Student: The target is an Hsp20/alpha crystallin family protein from Rhodobacterales, and the binder is a nanobody.
Target sequence: MKDEAELCRDWVEIHEESGGDVMVFRPSSDILPPSRRVRRRLELASSGAATGKAAGPNDAPVAESAGSWSREGRTLHVALPGWSGDYDISELTDDRLVLKKR
Starting nanobody: EVQLVESGGGLVQPGGSLRLSCAASGRTDSLNMMAWFRQAPGQEREFVAGILWFGGQTLYADSVRGRFTNSRDNSKNTLYLQMNSLRAEDTAVYYCAAPKKPVILSNIKSSDFDYWGQGTLVTVSS

The predicted pose of the binder on its target:
């Protein structure tokens, strides 16, 4: 319950640090380096809703898909197109989330 | 294990209202959402309304949006469906359901749900 507040954010994937089954995220509020590729975004809401986002007009994020998530210990269960799976939470801090797909 | 029991079905005239209840028992602390489905004779079960277990966010099929209201009594582990402005096409057996794992919300399918009640009949007829 207490740790879920840190997880409930609008996360931006840092594809430069991601690879294989490992995905690295920073909060959308962070200043991020420019990228030629659109960064995927994953919003996890405290309600249990999950939203996948894409770039819209003027690079503003636009919700692309809707799903849900739950957490069991250090396991994150996500049901969302393009993101579905069970993940290990390898790292969770106030400015960083690292997931490893099982 | 989770047990689901529906109640509140009956006969009502078009334009009328009914309130369905679904009592959940067992390992309800592991639930992430509950939903209502309905099945008319000769048709497949279709999603009607859902509610995310935490935070109470509600979801509706387009056919019922604005007429049906989903709600939950956290203290009783009970899901309600308030059905207003009922129409003949709302006639169906209504089922309460819950999944074991999170489900995709943009395309909610009965195959994603694991726990089912036995259903309660709603008949809308003049």
């Amino acid at each position: 319950m207490k740790d879920e507040a840190e997880l409930c954010r609008d996360w931006v994937e840092i594809h430069e640090e991601s690879g294989g089954d490992v995905m690295v995220f920073r909060p959308s509020s962070d200043i991020l380096p420019p990228s030629r590729r659109v960064r995927r975004r994953l919003e996890l809401a405290s309600s249990g809703a999950a939203t996948g986002k894409a770039a819209g007009p003027n690079d503003a994020p636009v919700a692309e898909s809707a799903g849900s998530w739950s957490r069991e210990g250090r396991t994150l269960h996500v049901a969302l197109p393009g993101w579905s799976g069970d993940y290990d939470i390898s790292e969770l801090t106030d400015d960083r989330l690292v997931l490893k797909k099982r | 294990e989770v047990q689901l029991v529906e109640s509140g079905g009956g006969l009502v005239q078009p334009g009328g209202s009914l309130r369905l209840s679904c009592a959940a028992s067992g390992r309800t602390d592991s639930l992430n959402m509950m939903a209502w489905f309905r099945q008319a004779p000769g048709q497949e079960r279709e999603f009607v309304a859902g509610i995310l277990w935490f935070g109470g966010q509600t979801l509706y099929a387009d056919s019922v949006r604005g007429r049906f209201t989903n709600s939950r009594d956290n203290s009783k582990n009970t899901l309600y469906l308030q059905m207003n402005s009922l129409r003949a096409e709302d006639t169906a057996v209504y089922y309460c359901a819950a999944p074991k794992k999170p489900v995709i919300l943009s395309n909610i399918k009965s195959s994603d749900f694991d726990y089912w009640g036995q259903g309660t009949l709603v008949t809308v007829s003049s």
No binding was measured for anything discussed here; the structures and the effects of every change are all computed. The first candidate is G55S + S106D, one change in CDR2 and one in CDR3. Is it predicted to reduce the binder's affinity for the target?

Tutor: Yes, by a wide margin, so the starting design remains the current lead. Counting straight along the chain, binder G55 only grazes the target's S47, while binder S106 forms a backbone-to-backbone hydrogen bond with the target's A66. With both changes, the model settles on no reliable placement, so there are no new contacts to read. Serine gives position 55 a side chain that glycine lacks, which may crowd it, but the pair doesn't show which change matters.

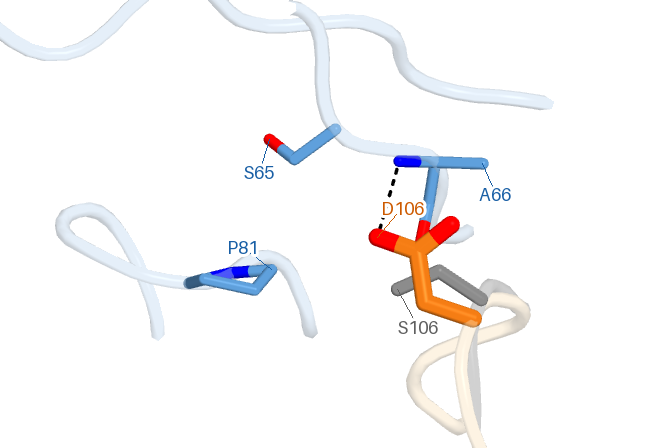
Close-up of S106D, with the old side chain in gray, the new one in orange and the target's S65, A66 and P81 in blue. Only one of the repeated predictions is pictured each time, with dashes for its possible hydrogen bonds; the description keeps to bonds found in a majority of the models.

Student: Next is L52A + L105I, again CDR2 and CDR3. Any predicted binding penalty?

Tutor: Yes, a large one, and neither change is kept. In the lead, binder L52 rests against the target's S47, G48 and A49. Binder L105 lies against A66, G67 and S68, and its backbone hydrogen-bonds with that of A66. The candidate's placement is too uncertain to say what replaces these contacts. Alanine is much smaller than leucine, so lost hydrophobic surface at 52 is a plausible cause, though L105I could contribute too.

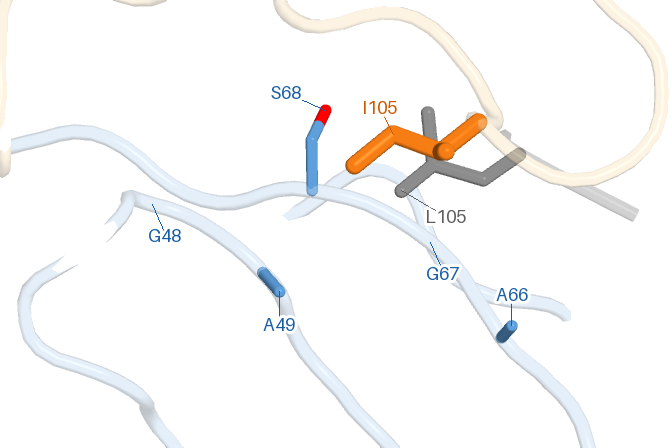
Close-up of L105I near the target's G48, A49, A66, G67 and S68.

Student: K101R + S106D brings the aspartate back, now with a different partner in CDR3. Would it be a predicted step backward for this binder?

Tutor: No, a step forward in the predictions, and both changes go into the current lead. Binder K101 has a salt bridge with the target's D86, and R101 keeps it. D106 retains the backbone bond with A66, adds a side-chain hydrogen bond to A66's backbone, and sits against S65 and A66. Elsewhere, L52 loses its contact with G48, and L105 loses S68. The extra polar contact at 106 probably helps, but K101R came with it, so the credit stays shared.

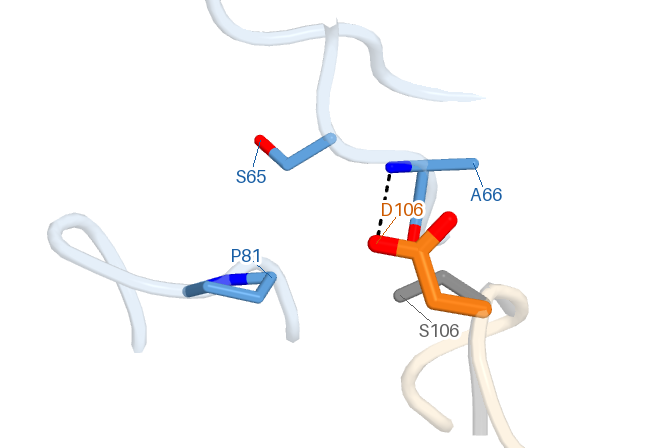
Close-up of S106D in the pair with K101R, near the target's S65, A66 and P81.

Student: On that lead, take L52I + L105K. Is this variant predicted to bind the target worse?

Tutor: Yes, much worse, so the lead keeps both leucines. There, L52 rests on the target's A49, and L105 sits against A66 and G67 while its backbone bonds to A66. No dependable placement emerges for the candidate. Isoleucine is as hydrophobic as leucine, whereas lysine brings a charge to a spot that held a hydrophobic side chain. That makes L105K the likelier culprit, though this pair can't prove it.

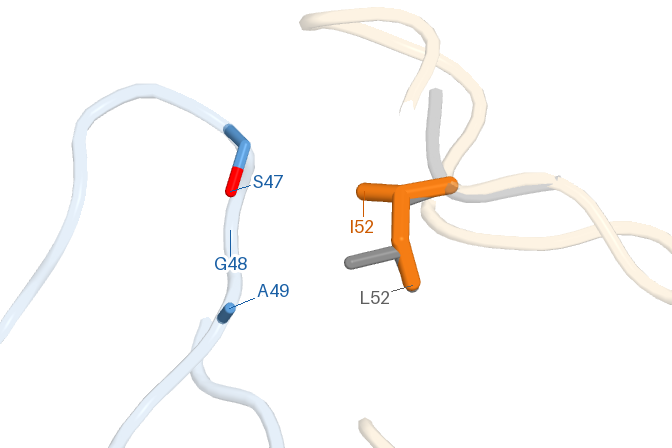
L52I laid onto the earlier design's pose, near the target's S47, G48 and A49.

Student: What about G55N + I104V? Is it predicted to reduce affinity?

Tutor: Yes, it's predicted to reduce it sharply, and the lead is unchanged. Binder G55 makes only a light contact with the target's S47. Binder I104, in CDR3, does more, resting against A79, L80 and P81. The model can't place the new pair with confidence. Valine is a little smaller than isoleucine and may fill that hydrophobic spot less well, but asparagine at 55 is just as open to suspicion.

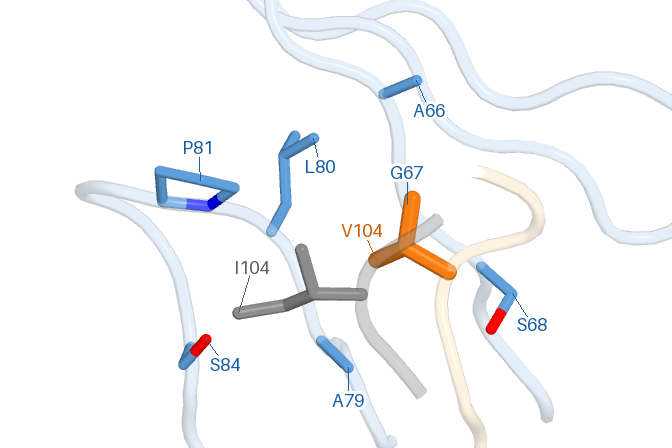
I104V laid onto the earlier design's pose, near the target's A66, G67, S68, A79, L80, P81 and S84.

Student: L52F + Q57R puts both changes in CDR2. Any binding penalty expected?

Tutor: Yes, a heavy one in the predictions, so L52 and Q57 stay. L52 touches the target's A49, and Q57 hydrogen-bonds to S47. With phenylalanine and arginine there instead, no trustworthy arrangement appears. Both newcomers are larger than the residues they replace, so crowding is possible, but nothing here separates the two.

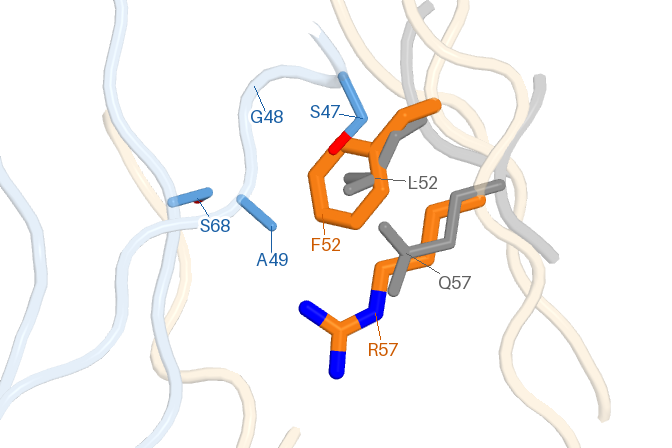
L52F and Q57R laid onto the earlier design's pose, near the target's S47, G48, A49 and S68.

Student: Now F54I + D106N, in CDR2 and CDR3. Is that a step backward, as predicted?

Tutor: Yes, predicted binding worsens, though not as drastically as in the candidates whose placement is lost. I54 brushes the target's S46 and S47 just as F54 does. N106 still sits against S65 and A66, and its side chain still bonds to A66's backbone, but the backbone-to-backbone bond with A66 is gone. That loss fits the weaker prediction, with F54I not ruled out. The lead keeps F54 and D106.

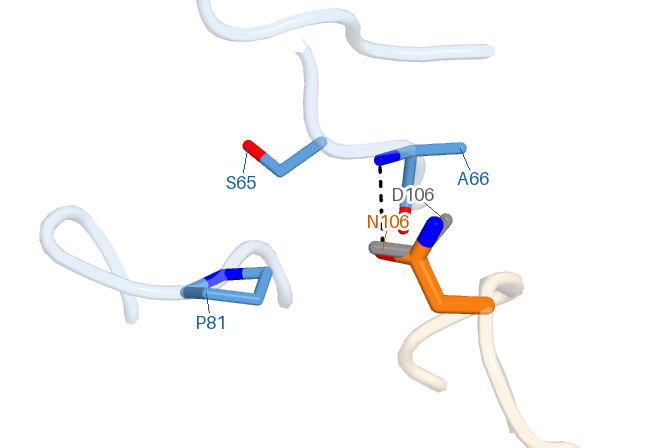
Close-up of D106N near the target's S65, A66 and P81.

Student: And N32M + D106F, which pairs a CDR1 change with another at 106? Is the variant predicted to bind the target worse?

Tutor: Yes, worse, by a plain margin, and it is set aside. N32 lightly meets the target's W69 and S70; M32 does the same and reaches S68. F106 gives up its contacts with S65 and A66, including both hydrogen bonds to A66, and leans on P81 instead. Nearby, L105 gains S68 while I104 loses L80. Phenylalanine's side chain can't replace aspartate's hydrogen bond, which probably counts against it.

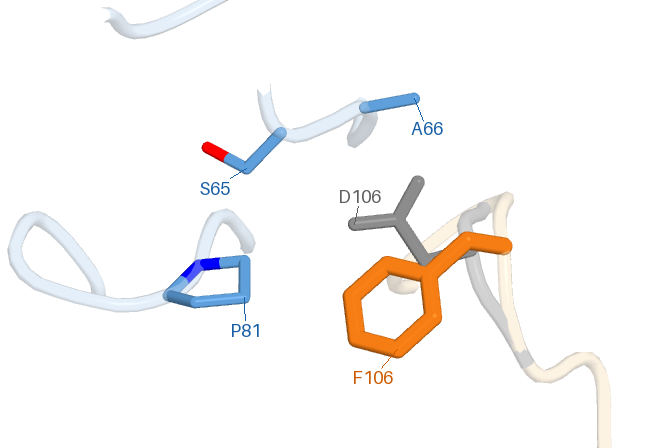
Close-up of D106F near the target's S65, A66 and P81.

Student: N32H + G55A touches CDR1 and CDR2. Does it reduce the predicted affinity?

Tutor: Yes, it reduces it greatly, and the lead stands. The old contacts don't explain why: N32 only skims the target's W69 and S70, and G55 only skims S47. The new placement is unreliable, so it offers no clue either. What can be said is that G55 has now been replaced by serine, asparagine and alanine, each time in a pair predicted to do far worse. That hints that glycine matters there, without isolating it.

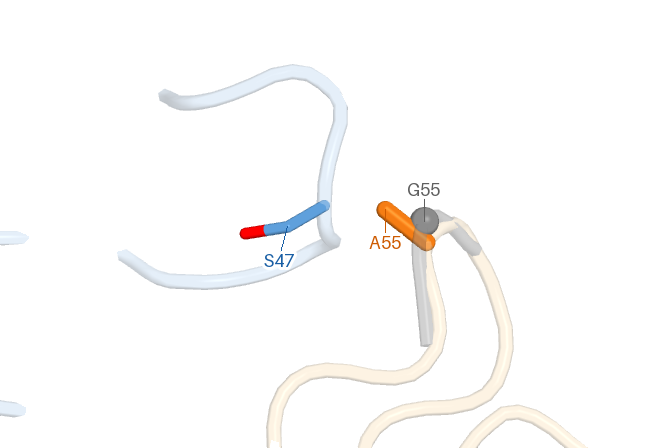
Close-up of G55A near the target's S47.

Student: Consider P102Y + D106L, both in CDR3. Any penalty in predicted binding?

Tutor: Yes, a severe one, and neither change is adopted. P102 nestles against the target's S68, W69, S70 and H77, while D106 holds A66 through its side chain and backbone. The candidate has no firm placement. Leucine's side chain can't form D106's hydrogen bond, and tyrosine is much bulkier than proline, so either change could be responsible.

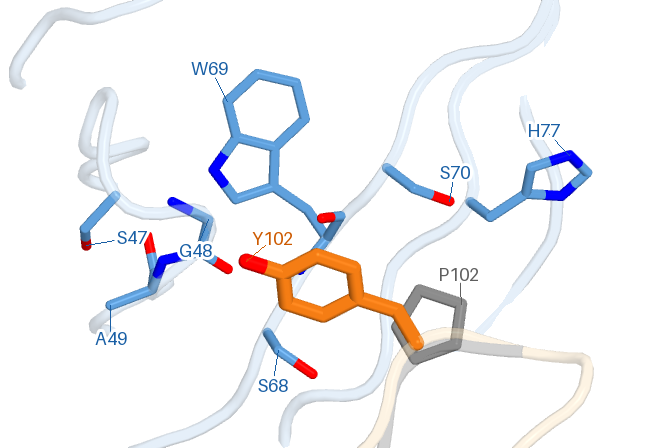
P102Y laid onto the earlier design's pose, near the target's S47, G48, A49, S68, W69, S70 and H77.

Student: L52F returns, this time as L52F + D106Y. Would that be a step backward in the predictions?

Tutor: Yes, predicted binding worsens markedly, so L52 and D106 remain. The lead has L52 against the target's A49 and D106 bonded to A66, and the model finds no convincing replacement for either. Phenylalanine at 52 has now come out far worse with two different partners. Its size is a reasonable suspect, but Y106 also lacks aspartate's charge, so the blame can't be assigned.

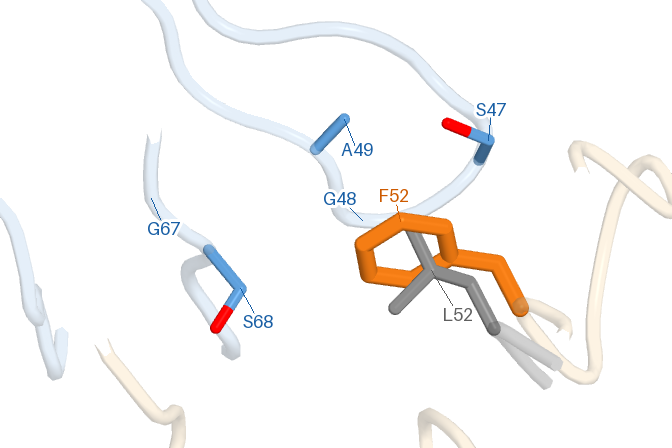
Close-up of L52F near the target's S47, G48, A49, G67 and S68.

Student: How about L52D + F54Y, both in CDR2? Is it predicted to bind worse?

Tutor: Yes, far worse, and the lead is untouched. L52 makes a hydrophobic contact with the target's A49, while F54 only grazes S46 and S47. No reliable placement is found. Aspartate puts a negative charge where a hydrophobic side chain was, a poor match for alanine. F54Y is the gentler swap, though it isn't cleared.

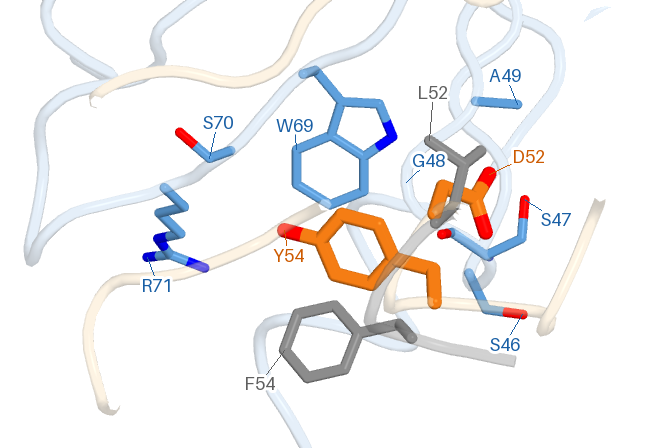
L52D and F54Y laid onto the earlier design's pose, near the target's S46, S47, G48, A49, W69, S70 and R71.

Student: N32F + Q57Y places an aromatic residue in CDR1 and another in CDR2. Does it reduce the predicted affinity?

Tutor: No, it's predicted to raise it, and both changes join the current lead. F32 touches the target only lightly, at S68, where N32 grazed W69 and S70. Y57 gives up Q57's hydrogen bond to S47 and rests against A49 instead. Tyrosine's broad aromatic surface suits a contact with alanine, which may be part of the gain. The pair doesn't divide the credit.

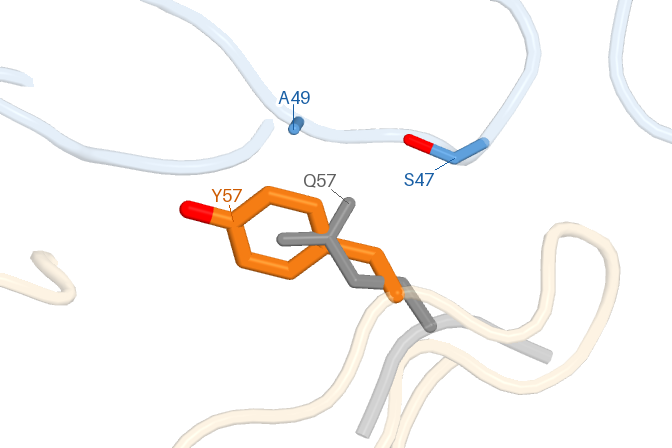
Close-up of Q57Y near the target's S47 and A49.

Student: With those in place, what of I104T + L105R in CDR3? Any binding penalty predicted?

Tutor: Yes, a very large one, so I104 and L105 stay. I104 sits against the target's A79, L80 and P81, and L105 against A66 and G67 with its backbone bond to A66. The candidate can't be placed with confidence. Threonine is more polar than isoleucine, and arginine is charged, so both changes make a hydrophobic stretch less hydrophobic. Which one does more harm is unknown.

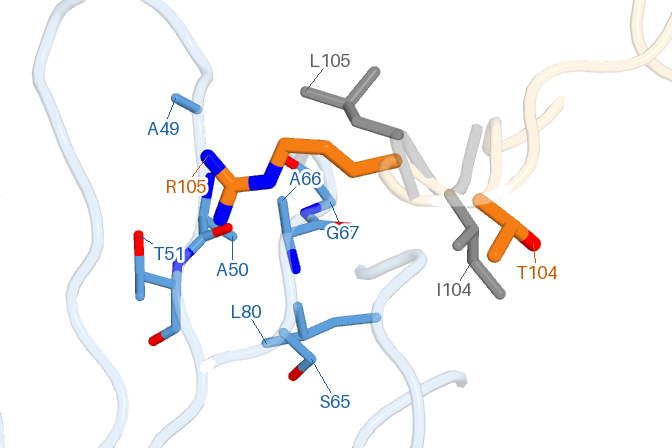
I104T and L105R laid onto the earlier design's pose, near the target's A49, A50, T51, S65, A66, G67 and L80.

Student: L52I comes round again in L52I + P99A, the second change being in CDR3. A step backward, by prediction?

Tutor: No, a predicted step forward, and both changes enter the current lead. I52 keeps contact with the target's G48 but loses the contacts L52 had with S47 and A49. Position 99 has no steady target contact before or after. The visible gain is at F32, which now lies against S68, W69 and S70. That added aromatic contact may explain the improvement, though how either change brings it about isn't clear. L52I is evidently tolerated here, which strengthens the earlier suspicion of L105K.

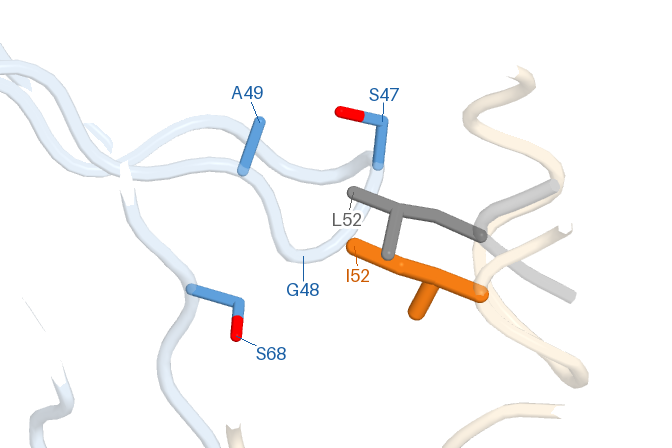
Close-up of L52I in the pair with P99A, near the target's S47, G48, A49 and S68.

Student: On this lead, is the G55R + L105V variant predicted to bind the target worse?

Tutor: Yes, worse, by a plain margin, and it isn't carried on. Yet R55 gains a salt bridge with the target's E4, a side-chain hydrogen bond to S46's backbone, and contact with S46 and S47. V105 keeps its backbone bond to A66 and its contacts with A66 and G67, but loses S68. Valine's smaller side chain may cost something there. Even so, the contacts don't fully explain why arginine's gains fail to pay off.

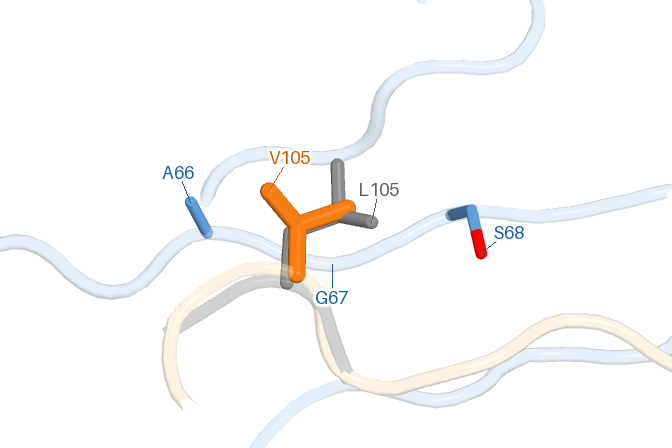
Close-up of L105V near the target's A66, G67 and S68.

Student: I52N + G56L stays within CDR2. Does it reduce the predicted affinity?

Tutor: Yes, it's predicted to reduce it strongly, so I52 and G56 are retained. N52 loses the contact with the target's G48 and merely grazes S47, while L56 turns G56's light touch on S47 into a fuller contact. Asparagine is polar where isoleucine was hydrophobic, a likely part of the loss. The contact gained at 56 doesn't make up for it.

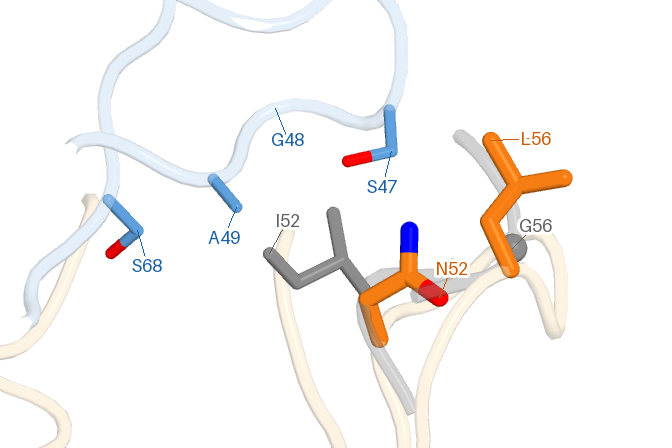
Close-up of I52N and G56L near the target's S47, G48, A49 and S68.

Student: Then I52V + R101S. Any penalty in the predictions?

Tutor: Yes, a large one, and the lead holds. V52 has no lasting contact with the target, S101 loses the salt bridge with D86, and the binder's whole placement shifts. Serine carries no charge, so it can't replace arginine's salt bridge. That is a sensible reason for some of the loss, but the smaller valine changed at the same time.

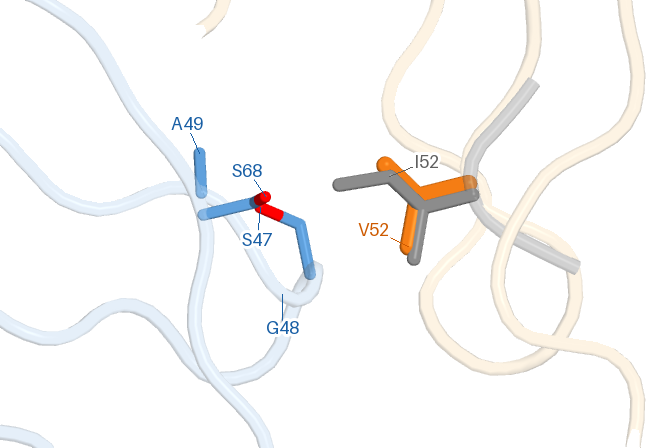
Close-up of I52V near the target's S47, G48, A49 and S68.

Student: And F32V + P102Y, in CDR1 and CDR3? Would that be a step backward for the predicted binding?

Tutor: Yes, predicted binding drops steeply, and neither change is kept. F32 and P102 both rest against the target's S68, W69 and S70, with P102 also reaching H77. The new pair has no dependable placement. Valine is smaller than phenylalanine and not aromatic, so it offers W69 less. Tyrosine at 102 has now fared badly with two partners, though never on its own.

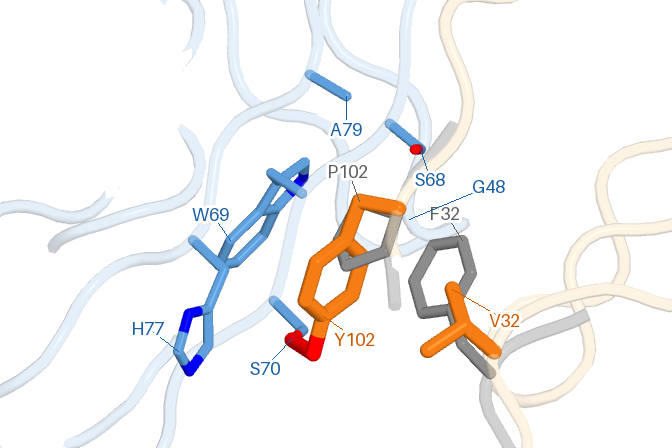
Close-up of F32V and P102Y near the target's G48, S68, W69, S70, H77 and A79.

Student: Which design is the overall best, then?

Tutor: The lead that stands after L52I + P99A. It carries N32F, L52I, Q57Y, P99A, K101R and S106D, is predicted to be far better than the start, and has a confidently modelled interface.
Final nanobody: EVQLVESGGGLVQPGGSLRLSCAASGRTDSLFMMAWFRQAPGQEREFVAGIIWFGGYTLYADSVRGRFTNSRDNSKNTLYLQMNSLRAEDTAVYYCAAAKRPVILDNIKSSDFDYWGQGTLVTVSS

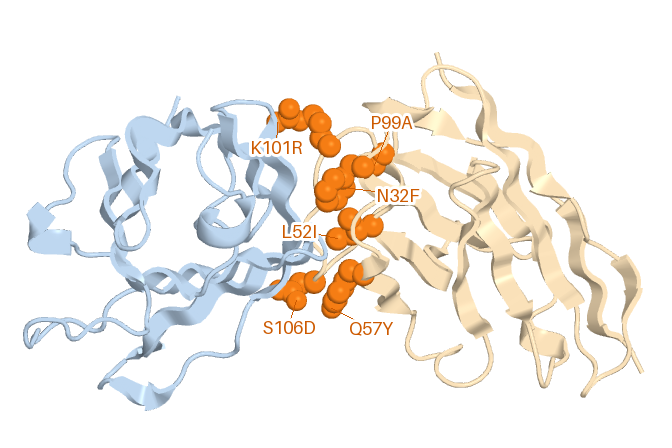
The whole final complex, with the target in pale blue, the binder in pale orange and the side chains that differ from the start as orange spheres.

Student: So what does this target want from a binder?

Tutor: The predictions favor a mostly hydrophobic CDR3 with a charged residue toward each end of the contact stretch. At 101, a positive side chain should meet the target's D86; lysine and arginine both do, while serine loses the bridge. P102 suits S68, W69, S70 and H77, and tyrosine there is best avoided. I104 fits A79, L80 and P81, with valine and threonine both appearing in failed pairs. L105 serves A66, G67 and S68: lysine and arginine look unsuitable, and even isoleucine and valine came in losing pairs. At 106, aspartate bonds to A66 through side chain and backbone. Serine worked in the start, but asparagine, phenylalanine, leucine and tyrosine all belonged to weaker candidates. V103 adds a backbone hydrogen bond to S68, and its side chain was never varied.

The other two loops support this core. Position 52 favors leucine or isoleucine beside S47, G48 and A49; alanine, valine, phenylalanine, aspartate and asparagine all sat in candidates predicted to be far worse. Aromatic residues look favorable at 32, against S68, W69 and S70, and at 57, against S47 and A49, though those two arrived together. Glycine is the cautious choice at 55, since no replacement there came out ahead, not even an arginine that gained contacts.

Because every candidate changed two positions, most of these are leanings, not isolated effects. They remain predictions, and whether any of these designs really binds is unknown.